# Side-chain changes in a minibinder against ISG15

The target was the ubiquitin-like protein ISG15: MGWDLTVKMLAGNEFQVSLSSSMSVSELKAQITQKIGVHAFQQRLAVHPSGVALQDRVPLASQGLGPGSTVLLVVDKCDEPLSILVRNNKGRSSTYEVRLTQTVAHLKQQVSGLEGVQDDLFWLTFEGKPLEDQLPLGEYGLKPLSTVFMNLRLRGGGTEPGGRS

The starting design was a 79-residue minibinder: DDIFDYFEIALPILREKNPELYEYYLPEFEEFRRFRRRIRRSGRSSREDEEELAKKRRKLRKLLEELEKKDGSFFILLQ

The site centred on a patch of the target's sheet, where Ala46, Leu72 and Val74 formed a hydrophobic surface with loop residue Leu10. The target's Lys8, Arg44, Asp76 and Glu80 supplied charges around it. The binder laid its first helix across this patch, with salt bridges from Asp2 and Lys17, while its C-terminal segment made backbone hydrogen bonds to target Val75 and Lys77.

All structures and outcomes here are computed predictions, untested by experiment. Each step was built from the best design so far, called the reference, and compared with it.

## Step 1: I13T and I76M

Binder Ile13, in the first helix, rested against target Arg44 and Asp76. Ile76, in the binder's tail, touched target Val75 and Lys77 and paired with the backbone of Val75.

Predicted binding was essentially unchanged, and the reference stayed. Thr13 hydrogen-bonded to Arg44 and Met76 kept the old contacts, although binder Leu77 lost target Val74 and binder Leu78 lost target Leu10. Gains and losses may have cancelled.

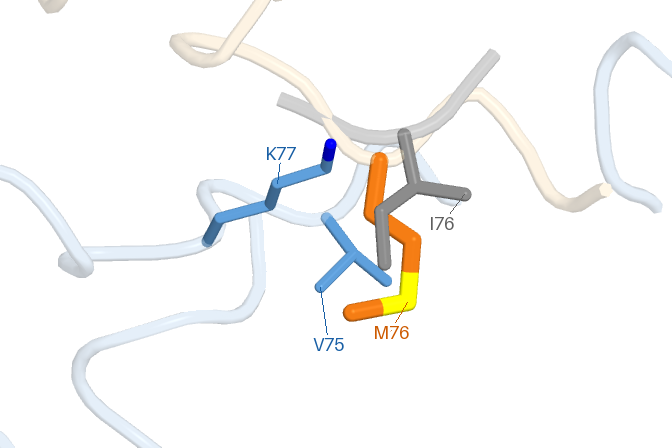
I76M beside target Val75 and Lys77, with the old side chain gray, the new one orange and target residues blue. Here and below, any dashes link polar atoms that lie close in one sampled model; a bond that most other predictions lack is treated as absent in the text.

## Step 2: D5E

Asp5, in the binder's first helix, lay against target Gly51 and Leu72. Glutamate kept the charge and added a methylene.

The variant scored below the reference and was dropped. It could not be placed reliably on the target, but a longer acid plausibly suited this close, largely nonpolar spot poorly.

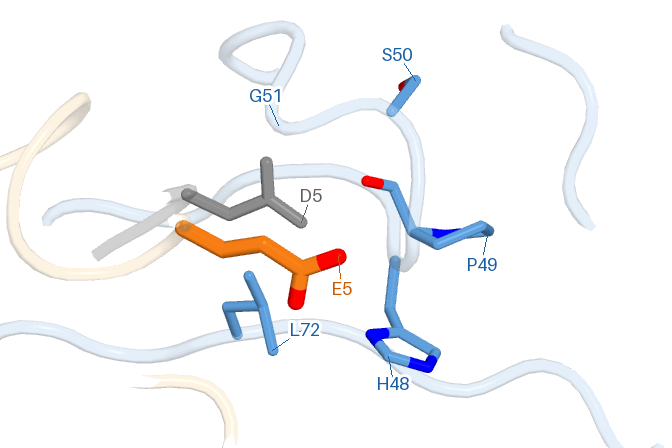
D5E with target His48, Ser50, Gly51 and Leu72.

## Step 3: K17L

Binder Lys17, in the first helix, formed salt bridges with target Asp76 and Glu80 and also leaned on Glu80.

Predicted affinity decreased sharply, so lysine stayed. No dependable bound structure emerged. Leucine cannot pair with carboxylates, which suggests that the positive charge facing this acidic loop mattered.

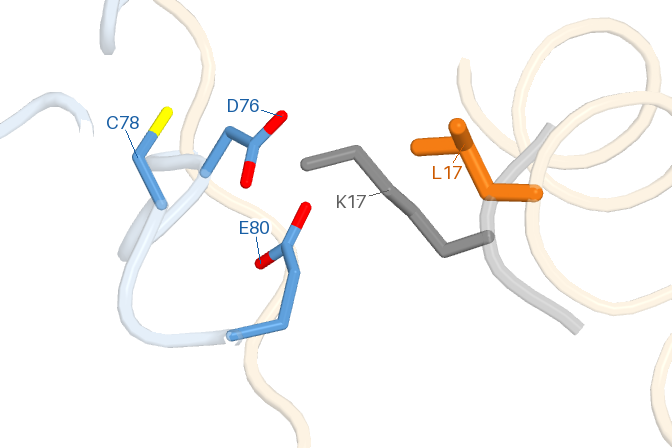
K17L laid onto the earlier design's pose, near target Asp76, Cys78 and Glu80.

## Step 4: I13K and I76L

Lysine replaced binder Ile13, which touched target Arg44 and Asp76, and leucine replaced binder Ile76, which lay along target Val75 and Lys77.

The pair was predicted to bind worse and was set aside. Its placement was uncertain. Arg44 may have repelled the lysine, or leucine may have suited the paired backbone less well; the effects were not separated.

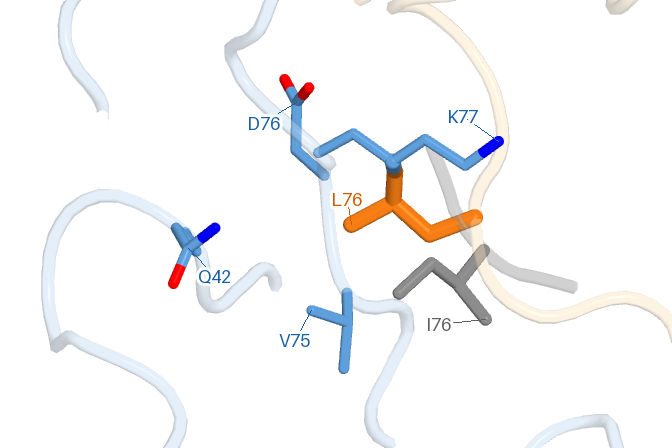
I76L with target Gln42, Val75, Asp76 and Lys77.

## Step 5: D5G

This change removed the side chain of binder Asp5, which had met target Gly51 and Leu72.

Predicted binding improved, and the variant became the reference. Gly5 only grazed target Ala46, Gly51 and Leu72, but binder Asp2 now reached Leu72, and binder Ile9 gained target Leu45 and Ala53. Binder Leu77 lost target Val74. Given the result with glutamate, removing bulk and charge probably let the helix settle against the sheet, despite glycine's low helix propensity.

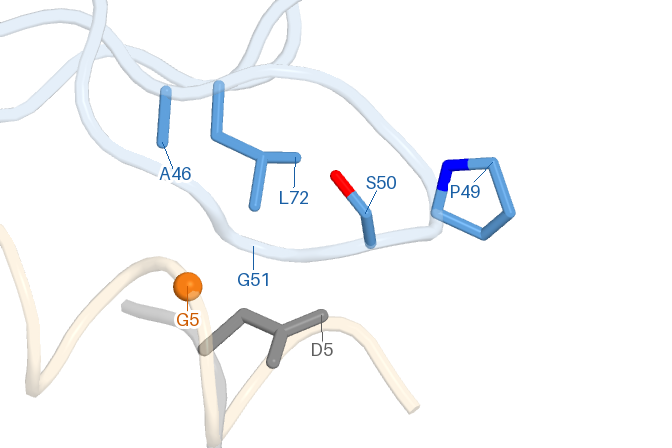
D5G with target Ala46, Gly51 and Leu72.

## Step 6: Y6F

Tyr6, in the binder's first helix, hydrogen-bonded to the backbone of target Lys8 and Met9 and contacted Met9, Leu10, Leu72 and Val74. Phenylalanine lacks only the hydroxyl.

The variant scored about level with the reference, which was retained. Phe6 lost the hydrogen bonds but sat among target Lys8, Met9, Leu10, Leu72 and Leu73. Binder Arg36 and Leu78 also lost contacts. The ring therefore seemed to matter more than its hydroxyl.

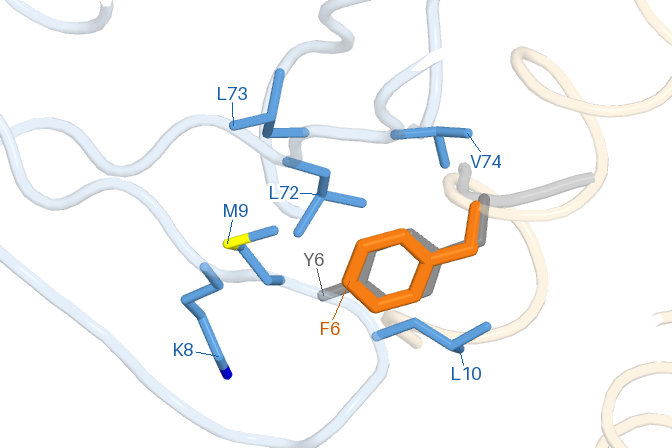
Y6F among target Lys8, Met9, Leu10 and Leu72.

## Step 7: I9M and F74V

Binder Ile9, in the first helix, covered target Arg44, Leu45, Ala46, Ala53, Leu73 and Val74. Binder Phe74, ending the third helix, only brushed target Val75, Asp76 and Lys77.

The design was inferior by the score, and neither change was kept. Met9 traded Ala53 for target Leu72, the new valine remained peripheral, and binder Ile13, Arg36 and Leu78 lost contacts. Flexible methionine may have seated the helix less firmly, though F74V could also have contributed.

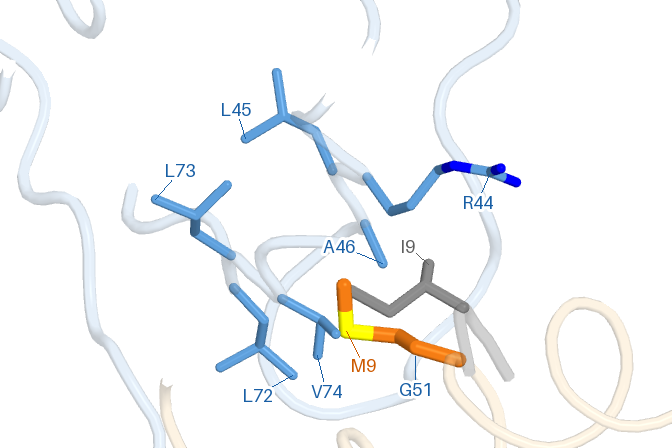
I9M over target Arg44, Leu45, Ala46, Leu72 and Val74.

## Step 8: I9Y

Binder Ile9, lying on the target strands that carry Ala46 and Val74, was changed to tyrosine.

Predicted binding was greatly reduced, and the reference stood. The complex could not be modelled with confidence. A rigid ring with a polar tip was probably too large for the space between helix and sheet.

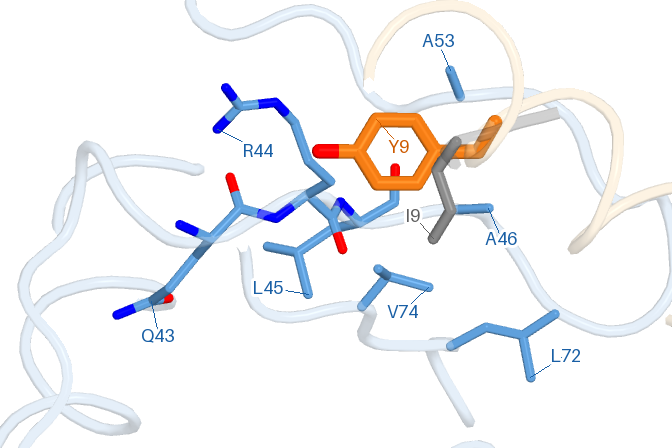
I9Y laid onto the earlier design's pose, with target Arg44, Ala46, Ala53 and Val74.

## Step 9: Y6R

Arginine replaced binder Tyr6, whose ring lay against target Met9, Leu10, Leu72 and Val74.

This variant scored far below the reference and was discarded. It gave no trustworthy structure to inspect. Since phenylalanine had been tolerated, the likely cost was exchanging an aromatic ring for a charge in hydrophobic surroundings.

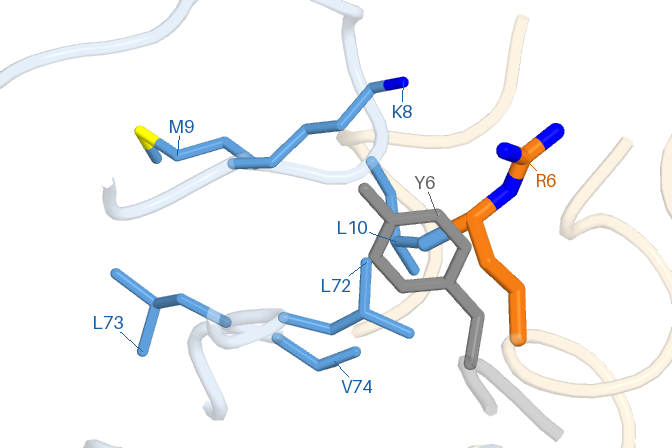
Y6R with target Lys8, Met9, Leu10 and Leu72.

## Step 10: I3Q and F4W

Near the start of the binder's first helix, Ile3 made glancing contact with target Leu10, and Phe4 rested on target Gly51.

Predicted affinity decreased steeply, and both changes were dropped. Neither new side chain held a lasting contact, and those that binder Asp2 and Ile9 had gained in step 5 disappeared. The helix may have been unseated, perhaps by the bulky tryptophan, although neither change was tried alone.

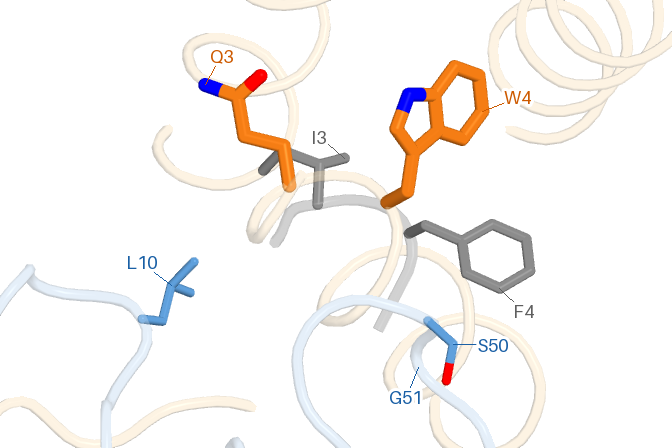
F4W and I3Q near target Leu10, Ser50 and Gly51.

## Step 11: E68L

Glu68, in the binder's third helix, had no persistent contact with the target.

With leucine there, the design was predicted to bind better and became the reference. Leu68 reached target Leu10, while binder Leu78 lost target Asn13. A nonpolar side chain presumably helped bury Leu10 as a carboxylate could not, extending the hydrophobic interface.

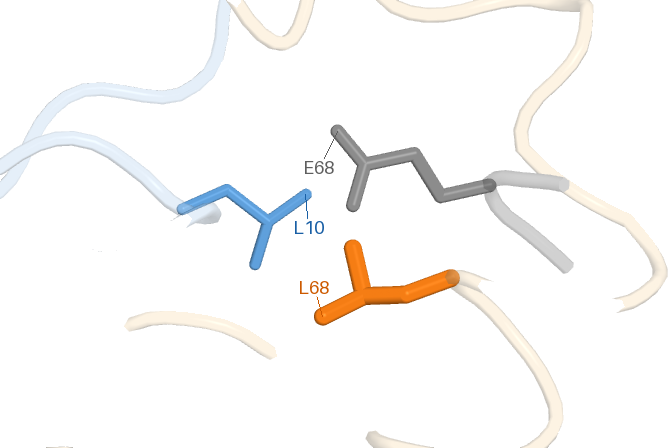
E68L with target Leu10.

## Step 12: E16R

Binder Glu16, in the first helix, made only marginal contact with target Lys143. Arginine reversed its charge.

Predicted binding was about the same, so the change was not carried forward. Arg16 formed salt bridges with target Asp76 and Glu80 but came close to the positive target Arg44. Binder Lys17 gained a bridge to target Asp79 and stopped leaning on Glu80. Repulsion and competition for the same acids may have offset the new pairs.

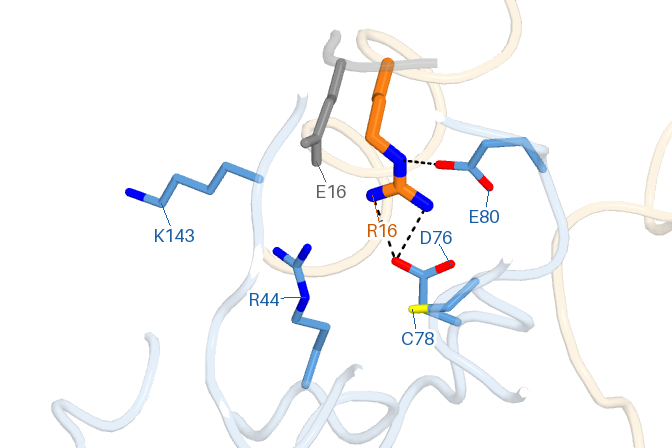
E16R with target Arg44, Asp76, Glu80 and Lys143.

## Step 13: Y6G and K17R

Glycine replaced binder Tyr6, which contacted target Met9, Leu10 and Leu72. Arginine replaced binder Lys17, the partner of target Asp76 and Glu80.

The result was far inferior by the score and was not kept. No reliable binding arrangement was found. Loss of the ring was the likelier cause, in line with steps 6 and 9, but the effect of K17R alone remained unknown.

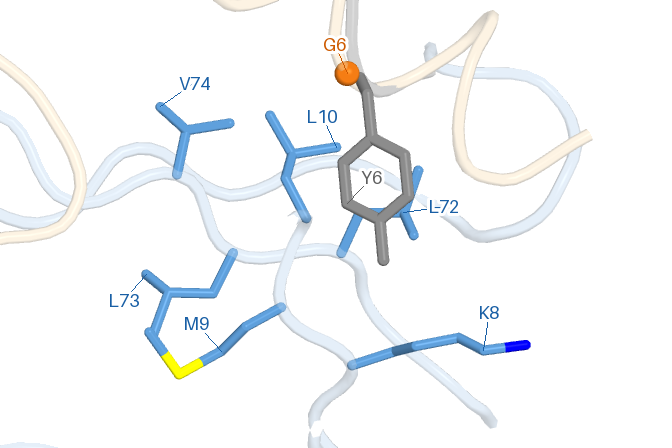
Y6G with target Lys8, Met9, Leu10 and Leu72.

## Step 14: I3A and I9L

Binder Ile3 by now had no consistent target contact. Binder Ile9 touched target Arg44, Leu45, Ala46, Ala53, Leu72, Leu73 and Val74.

Predicted affinity increased, and this design became the reference. Ala3 stayed off the target, and Leu9 kept the same partners except Leu73. Binder Gln79 took over target Ile36 from binder Leu78, which also lost target Met9, and binder Ile13 lost Arg44. These contacts did not explain the gain. Leucine's shape or the higher helix propensity of both new residues may have helped, but neither change was isolated.

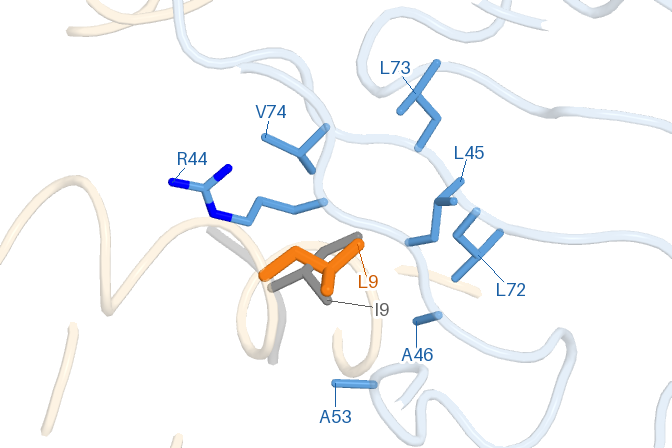
I9L over target Arg44, Leu45, Ala46, Ala53, Leu72 and Val74.

## Step 15: I13M

Methionine replaced binder Ile13, which in this reference rested against target Asp76.

The variant was predicted to bind much worse and was rejected. Met13 kept Asp76 and added target Val74, which binder Tyr6 also reached. Binder Leu78 regained target Met9 and Ile36, while binder Gln79 lost Ile36. The contacts offered no clear reason for so large a drop. Together with steps 1 and 4, it hinted that this position preferred short, beta-branched side chains to long, flexible ones.

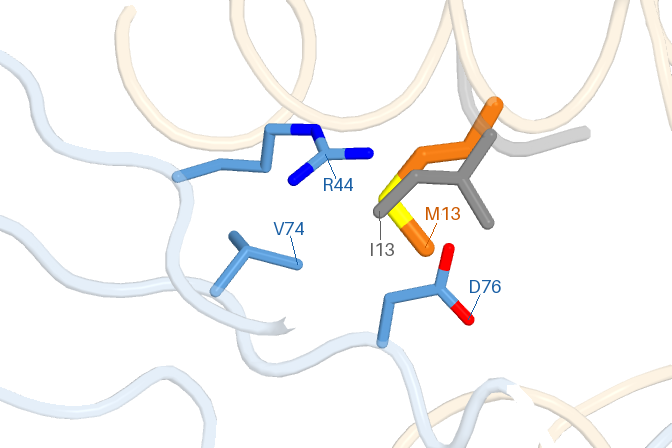
I13M with target Arg44, Val74 and Asp76.

## The final design

The best design came from step 14, carried I3A, D5G, I9L and E68L, and scored far above the start.

Its sequence was: DDAFGYFELALPILREKNPELYEYYLPEFEEFRRFRRRIRRSGRSSREDEEELAKKRRKLRKLLEELLKKDGSFFILLQ

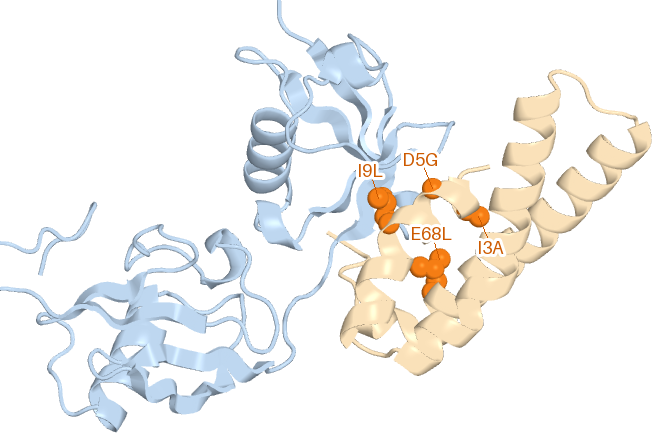
The final complex, with the target pale blue, the binder pale orange and side chains that differ from the start as orange spheres.

## What ISG15 wants from a binder

The predictions favored a first helix seated closely on the target's sheet, with an aromatic ring at binder position 6 against target Met9, Leu10 and Leu72, and a branched aliphatic residue at position 9 over target Ala46 and Val74. Glycine was preferred to either acid at position 5. Leucine at binder position 68 added cover for target Leu10 and, in the final design, Ala11.

At the edges, the predictions favored lysine at binder position 17, facing target Asp76 and Glu80, and apparently a beta-branched residue at 13. The salt bridge from binder Asp2 to target Lys8 and the backbone pairing of binder Phe74 and Ile76 with target Lys77 and Val75 were present at both start and finish, though their contributions were never isolated.

The predictions argued against arginine at binder position 6, tyrosine at 9, methionine at 13 and leucine at 17, as well as the pairs I3Q with F4W and Y6G with K17R. Extra contacts, whether salt bridges or hydrophobic packing, did not guarantee better predicted binding.